The target was 1,5-anhydro-D-fructose reductase from Bacillota.

Target sequence: MNFGIIGFGNIARKFVKSIEYTDEGKIYAIASHSLTSDDEYVKAHPEVKIYQDYDELLQDRELDAVYIALPHKYHKEWILKALDNHIAVLSEKPMVLTVADIEEIKTKVYTEKGYCLEALKTKFNIGLEHLKQDLSLIGKIKQIEANFCFDATAHQTTSYLFNVDQGGALNDVGSYLLGFVLALVDSDIKNVNSQIDIVGGVEWYFKAKINFNNECTAIVEGAIDRNKERLAIIEGEFGKIEIPMFNRIIDYKIIKNDGTVVERNYPIIGDDMTMEIQCFIDDVRAHKTESALHSLEDTKRILELTEIIREAN

Starting minibinder sequence: MKISLKSLQEYLDAMKDLDGPEYSEAGYEDLKAFLTERGGDDPDHELTDEEFEEYNKKLKEYQDRD

A model of the two together, with the target as the first chain:
């Protein structure tokens, strides 16, 4: 499968390494306004085509798919243009910033019979797939608790996390927390209670209690101003599951009510991005129009829940 | 502000997990090695002002690589 890249910054340079662990994925071309022949990647890969114009890349007949790694505000434009050219799209997170924008992308995918995936790598984690299957060992989920809290305040003047326009706990760690919860709970949201600590217009901390119509409760906590040991706990009818690293699942324990303990270990395949790329390749080759692991509806639900948590504060 | 080796390493690990726009894998691994060279086996080692300035210069160079 021939991938083009739109935008060649730090994350795209990670992408070109991650694709090497995939079956049948390869870098065919890169489109960048500033990339020159002096670049170390370009020198090491003379077979890769270089475009200065993104539209010229999208008109290349050998292009199967595009990875979009532009600043957020340009995602929608180039996603829609790629879909108009019948090119499958893998877009960096956040794919878009509004519900209206994600609905427009969903409509384009439907009418063009295209494929578009948000690169939310945590949703493609092999451990998460195994975890979903192991949920039957604890029965109906009653409660999920998860946290992602780290102290970034020493970098307050240098980190994007503290920018009013794009930073904050809910945008960054929140997307992983909500993506995890919504991957496990297939129910509409009944109501939400939240506390958000805002400093200088930036969300430094949040805690949300999400009640679902199926009576499941999720309690999520995120911070960029304090450290907390990473842990997720899923409580069910017949036991619980303890997950040390919910955003990058390798190990977890299943603790049944009778005291039985089952330990799981699922090493990462390749690197952190490998599985999202491989799942993309597999879906496109199978002529699917949506991911079973992270659909455009899933992208929309995360965005909607983020808005609900902000309004409930 | 007194900043421990452990605190900076936890920050770098979290930034790797977030895979955000300023993350550089090679740069952050170099920074983790830099911190280990200064603190050795003592996670509570506090950086001097000079060490923290050197760390920040390295961090900024890797983050500005767009």
């Amino acid at each position: 499968m021939n991938f083009g890249i739109i935008g060649f910054g730090n994350i795209a340079r990670k992408f070109v390494k991650s694709i090497e662990y995939t079956d049948e994925g390869k870098i065919y071309a890169i489109a960048s306004h500033s990339l020159t022949s002096d670049d170390e990647y370009v020198k090491a890969h003379p077979e890769v085509k270089i475009y200065q114009d993104y539209d010229e890349l999208l008109q290349d007949r050998e292009l199967d798919a595009v990875y979009i790694a532009l600043p957020h505000k340009y995602h929608k434009e180039w996603i829609l243009k790629a879909l108009d050219n019948h090119i499958a799209v893998l877009s960096e997170k956040p794919m878009v910033l509004t519900v209206a924008d994600i609905e427009e992308i969903k409509t384009k995918v439907y009418t063009e019979k295209g494929y578009c995936l948000e690169a939310l790598k945590t949703k493609f984690n092999i451990g998460l797939e195994h975890l979903k299957q192991d949920l039957s060992l604890i029965g109906k989920i009653k409660q999920i608790e998860a946290n992602f809290c780290f102290d970034a305040t020493a970098h307050q003047t240098t980190s994007y996390l503290f920018n009013v326009d794009q930073g904050g706990a809910l945008n960054d760690v929140g997307s992983y927390l909500l993506g995890f919860v919504l991957a496990l709970v297939d129910s509409d949201i009944k109501n939400v209670n939240s506390q958000i600590d805002i400093v200088g217009g930036v969300e430094w901390y949040f805690k949300a209690k999400i009640n679902f119509n199926n009576e499941c409760t999720a309690i999520v906590e995120g911070a960029i101003d304090r450290n907390k040991e990473r842990l997720a706990i899923i409580e069910g009818e017949f036991g619980k599951i303890e997950i040390p690293m919910f955003n990058r699942i390798i190990d977890y324990k299943i603790i049944k009510n009778d005291g039985t303990v089952v330990e799981r270990n699922y090493p990462i395949i390749g690197d952190d991005m490998t599985m999202e790329i491989q799942c993309f390749i597999d879906d496109v080759r199978a002529h699917k129009t949506e991911s079973a692991l992270h659909s455009l509806e899933d992208t929309k639900r995360i965005l909607e829940l983020t808005e609900i948590i902000r309004e409930a504060n | 502000m007194k900043i421990s080796l452990k605190s900076l390493q936890e920050y770098l690990d979290a930034m790797k997990d977030l895979d955000g726009p300023e993350y550089s894998e090679a740069g952050y691994e170099d920074l983790k090695a830099f911190l280990t060279e200064r603190g050795g086996d003592d996670p509570d080692h506090e950086l001097t002002d000079e060490e923290f300035e050197e760390y920040n210069k390295k961090l900024k160079e890797y983050q500005d690589r767009d």

All structures and outcomes here were computed predictions of the binding interface, not measurements.

The first variant, M1Y, was predicted to impair binding severely. The binder's Met1 had only grazed target Thr153, and Tyr1 found no steady partner. The pose shifted: binder Tyr11 left target Phe150 for Ser159, and binder Asp17 lost its packing on target Phe148. Why this terminal swap moved the binder was unclear.

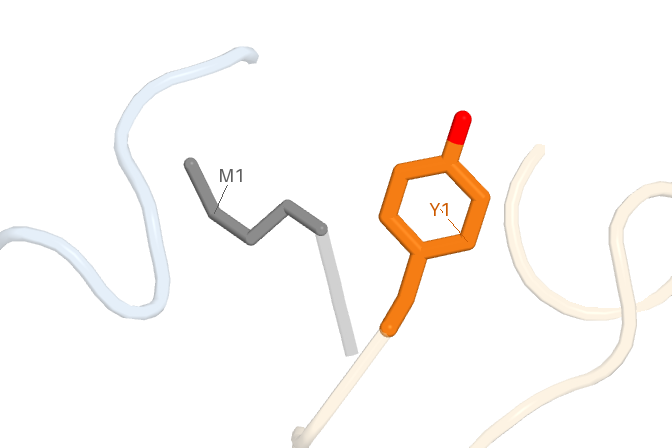
M1Y, with the old binder laid onto the new pose and no target residue near enough to draw; close-ups show old side chains in gray, new ones in orange and target residues in blue. These views use one predicted model apiece and draw its polar contacts as dashes; some don't hold up in repeat predictions, and the text doesn't count them.

D19E left predicted binding essentially unchanged. In a binder loop, Asp19 had formed salt bridges with target Lys14 and Lys121. The longer glutamate kept both, but lost packing on target Ile11 and came near the like charge of target Asp272. The starting design remained the baseline.

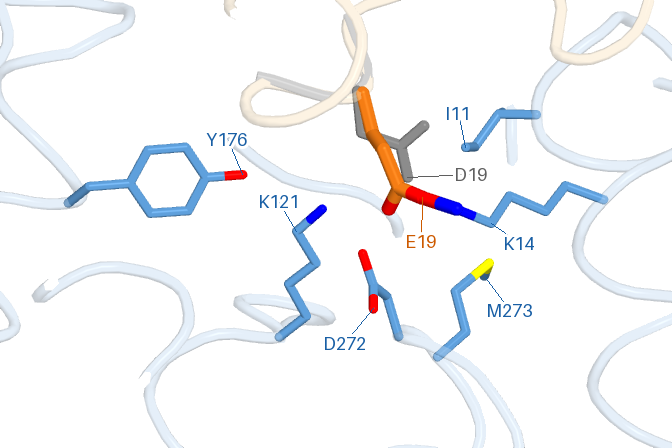
D19E beside target Ile11, Lys14, Lys121 and Asp272.

E10R+L18A+Y62F was predicted to impair binding sharply, and no reliable pose emerged. In the baseline, binder Glu10 hydrogen-bonded to target Asn227, and the backbone of binder Tyr62 to target Asn10. Binder Leu18, in the first helix, nestled among target Phe148, Phe150, Asp172, Val173 and Tyr176. Alanine would leave much of that pocket empty, though the swaps could not be judged separately.

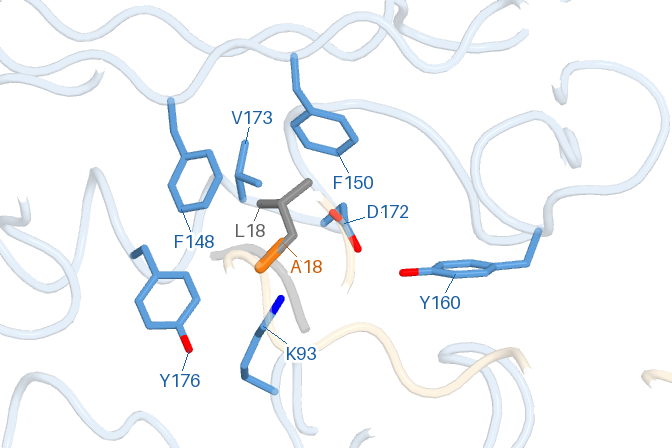
L18A with target Phe148, Phe150, Asp172, Val173 and Tyr176.

E10N was predicted to improve binding. Like the glutamate it replaced in the first helix, the binder's Asn10 hydrogen-bonded to target Asn227, and it also packed against that residue. A shorter, neutral amide may have fitted this neutral polar partner more closely. Elsewhere, binder Tyr23 gained a backbone hydrogen bond to target Asn10, while binder Met15 lost contact with target Tyr160 and binder Leu18 lost its backbone bond to target Tyr176. This variant became the baseline.

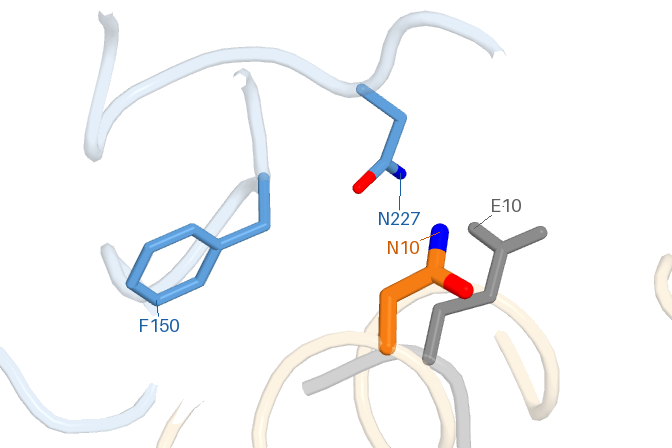
E10N next to target Phe150 and Asn227.

With L18W, binding was predicted to be greatly impaired. Binder Leu18 had occupied its largely hydrophobic pocket while its backbone hydrogen-bonded to target Lys93. Tryptophan gave no dependable pose, probably because its rigid double ring was too bulky for the space.

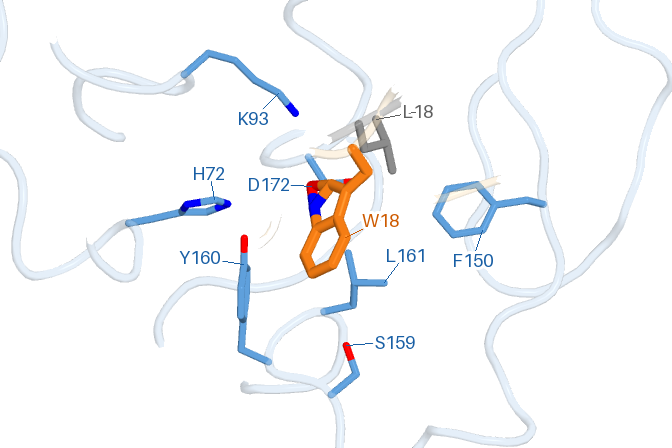
L18W with target Lys93, Phe150, Tyr160 and Asp172.

D19E, tried on the new baseline, again made no real difference to predicted binding. Binder Glu19 preserved the salt bridges to target Lys14 and Lys121, this time keeping contact with Ile11 and adding packing on Lys14, but again approached Asp272. Either acid seemed able to serve the lysines. Asp19 was retained.

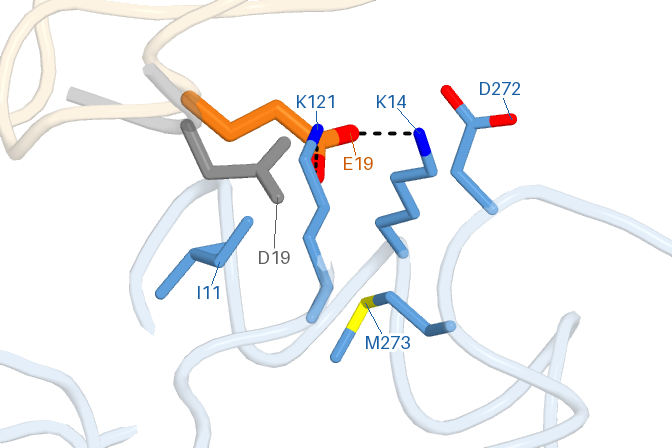
D19E among target Ile11, Lys14, Lys121 and Asp272.

Y11H was predicted to impair binding heavily. From the first helix, binder Tyr11 had lain against target Phe150, Ala152 and His155, whereas the histidine variant could not be placed with confidence. Its smaller, more polar ring presumably covered this patch less well.

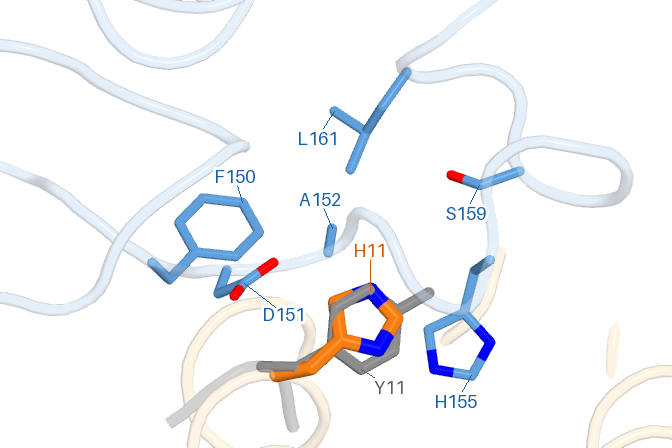
Y11H near target Phe150, Ala152 and His155.

A large impairment of binding was also predicted for L18P, which yielded no trustworthy pose. Proline lacks both leucine's reach and a backbone amide hydrogen, so it may have distorted the end of the binder's first helix as well as vacating the pocket.

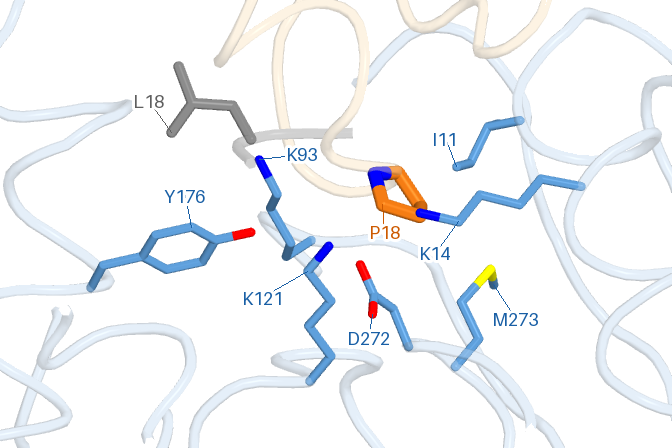
L18P laid onto the earlier design's pose, with target Lys93, Lys121 and Tyr176.

Y55W was predicted to be about neutral for binding. In the third helix, binder Tyr55 had both packed on target His155 and hydrogen-bonded to it. Tryptophan kept the hydrogen bond without the packing, and binder Pro21 gained a backbone bond to target Asn10. Another aromatic hydrogen-bond donor was apparently acceptable here, but the baseline kept tyrosine.

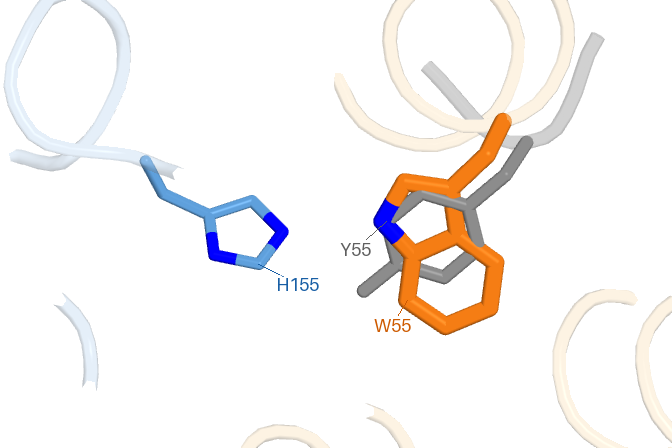
Y55W beside target His155.

A14V+D17E+Y55K was predicted to impair binding markedly. Binder Val14 reached target Phe148 in addition to Phe150, which alanine had already touched. Binder Glu17 kept the salt bridge to target Arg230 and gained a hydrogen bond to Asn247, but gave up aspartate's packing on Phe148 and backbone bond to Tyr176. Binder Lys55 lost hold of target His155 altogether. Crowding along the first helix or the missing aromatic ring could each have contributed.

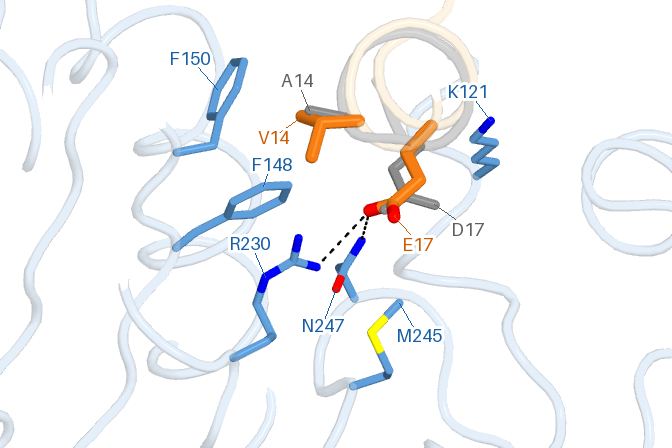
D17E and A14V with target Phe148, Phe150, Arg230 and Asn247.

Binding was predicted to improve with S7T+E22D+A26E. In the first helix, binder Thr7 kept serine's hydrogen bond to target Asn227 and added packing on Asp151, plausibly through its extra methyl group. In the loop, binder Asp22 still hydrogen-bonded to target Ser159 but lost glutamate's packing there and its contacts with Tyr160. Binder position 26 had no steady partner before or after. Elsewhere, binder Tyr11 gained packing on target Ser159, binder Lys60 packed on target Thr158, and binder Pro21 made a backbone bond to target Asn10. No single swap could be credited, and all three entered the baseline.

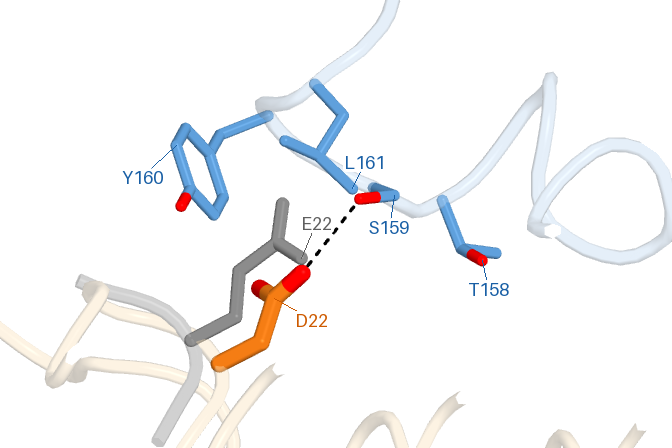
E22D alongside target Thr158, Ser159 and Tyr160.

N10T+L18Y+P21W was predicted to impair binding substantially. Binder Thr10 packed on target Phe150 and Asn227 but lacked asparagine's hydrogen bond. Binder Tyr18 retained target Phe148 and Tyr176 while losing Phe150, Asp172 and Val173, suggesting that its ring could not sit where leucine had. Binder Trp21 only brushed target Asn10 and Tyr160, where proline had made a backbone bond and packed, respectively. Any of these losses might have mattered.

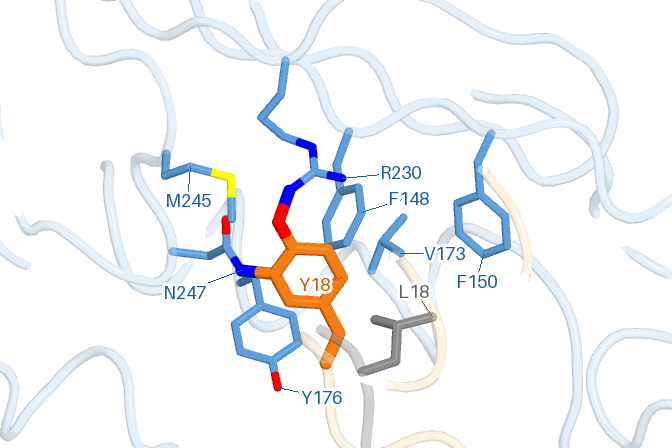
L18Y with target Phe148, Phe150, Val173 and Tyr176.

For L18S, the prediction was severely impaired binding. Binder Ser18 made backbone hydrogen bonds to target Lys93 and Tyr176, but of leucine's packing partners only Phe148 remained. Binder Thr7 also lost target Asn227, and binder Tyr11 lost target Ser159. As a lone swap, this suggested that backbone bonds could not make up for a poorly filled pocket.

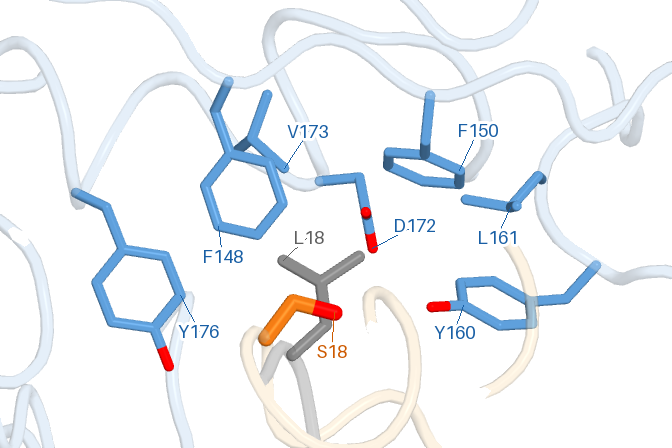
L18S facing target Phe148, Phe150, Asp172, Val173 and Tyr176.

M1Q+L18F+D22P was predicted to impair binding greatly. Binder Gln1 packed on and hydrogen-bonded to target Thr153, where methionine had held no steady contact. Binder Phe18 kept all of leucine's packing partners, though its backbone bond to target Lys93 gave way to packing. Binder Pro22 could not reproduce aspartate's hydrogen bond to target Ser159. The pose shifted, and binder Tyr11 also lost Ser159. The larger ring, the proline or the altered terminus might have displaced the binder.

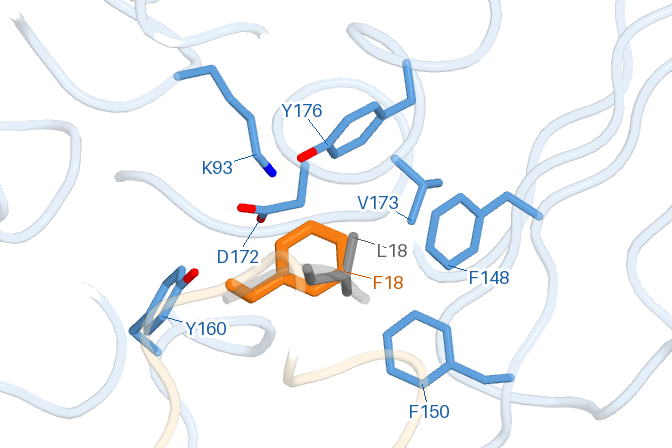
L18F among target Lys93, Phe148, Phe150, Val173 and Tyr176.

T7D+L18V+E25Q was likewise predicted to impair binding by a wide margin. Binder Asp7 lost threonine's contacts with target Asp151 and Asn227, perhaps repelled by the former. The shorter Val18 packed only on target Phe148. In the binder's second helix, neutral Gln25 lost glutamate's salt bridge to target Lys17. Each swap removed contacts, so their shares of the damage were unknown.

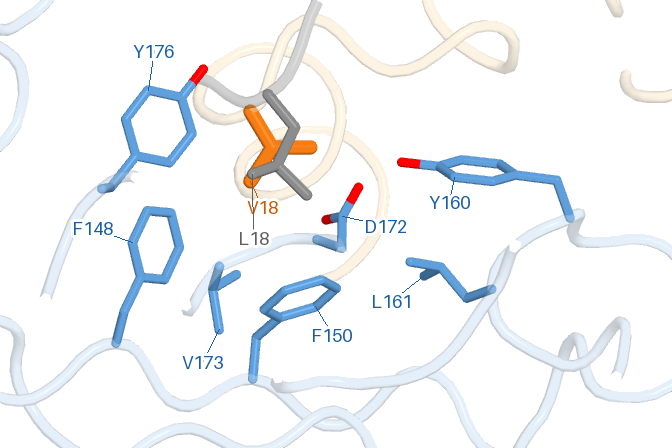
L18V with target Phe148, Phe150, Val173 and Tyr176.

Predicted binding hardly changed with L59M. In the third helix, binder Leu59 had only skimmed target His155 and Thr158, and methionine skimmed just His155. This peripheral position seemed indifferent between the two hydrophobic side chains, and the baseline stood.

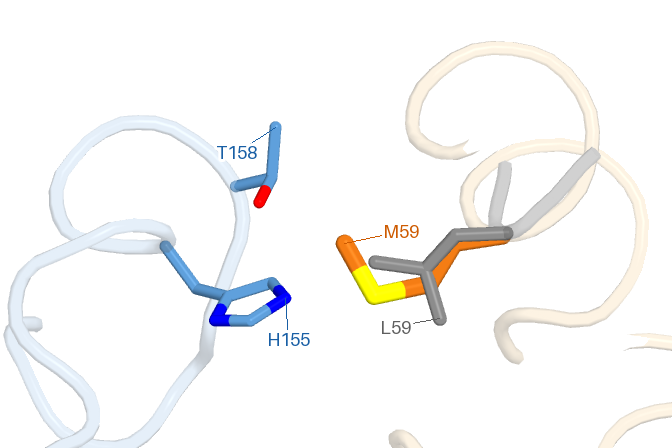
L59M near target His155 and Thr158.

Y11A+Y55N+Q63I was predicted to impair binding drastically, leaving no credible pose. The swaps removed the rings of binder Tyr11 and Tyr55, which had both packed on target His155, along with Tyr11's cover for Phe150 and Ala152. They also replaced binder Gln63, which had hydrogen-bonded to the backbone of target Thr158, with a nonpolar side chain. The loss of aromatic packing was a likely cause, though it was not isolated.

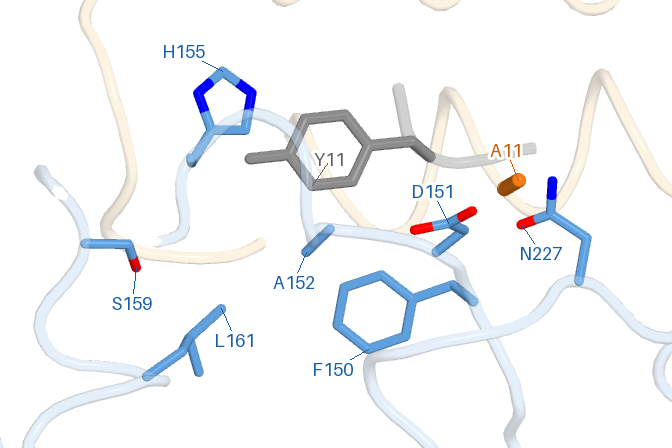
Y11A with target Phe150, Ala152, His155 and Ser159.

The best design overall carried S7T+E10N+E22D+A26E. It was predicted to bind far better than the starting design, with a confidently modelled interface.

Final sequence: MKISLKTLQNYLDAMKDLDGPDYSEEGYEDLKAFLTERGGDDPDHELTDEEFEEYNKKLKEYQDRD

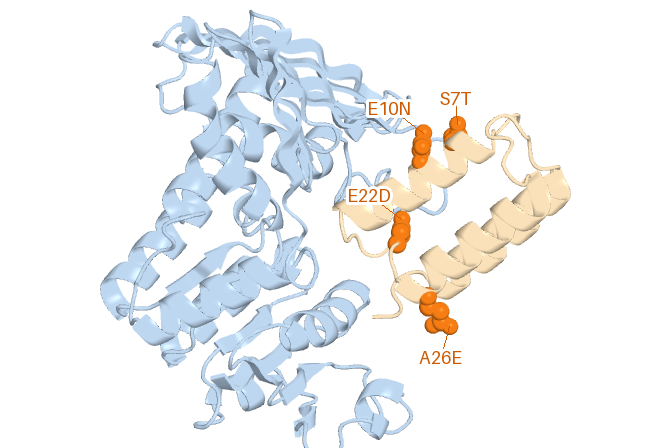
The whole final complex, with the target in pale blue, the binder in pale orange and side chains that differ from the start as orange spheres.

For this target, the predictions favored a first helix anchored by binder Leu18 and Tyr11. Position 18 called for a medium-sized, branched hydrophobic side chain among target Phe148, Phe150, Asp172, Val173 and Tyr176. Tryptophan, proline and serine each impaired predicted binding on their own, and alanine, valine, phenylalanine and tyrosine appeared only in poorly performing combinations. Position 11 favored tyrosine across target Phe150, Ala152 and His155, with a hydrogen bond to Ser159.

Around these anchors, the predictions favored compact, neutral polar residues facing target Asn227: asparagine at binder position 10 and, with less direct evidence, threonine at 7. The best design placed acids at binder positions 17, 19 and 25, opposite target Arg230, Lys14 with Lys121, and Lys17, respectively, and binder Asp22 hydrogen-bonded to target Ser159. Position 19 accepted either acid, position 55 tyrosine or tryptophan beside target His155, and position 59 leucine or methionine. The predictions argued against resizing Leu18, shrinking Tyr11 or putting tyrosine at the binder's N-terminus, and more tentatively against an acid next to target Asp151.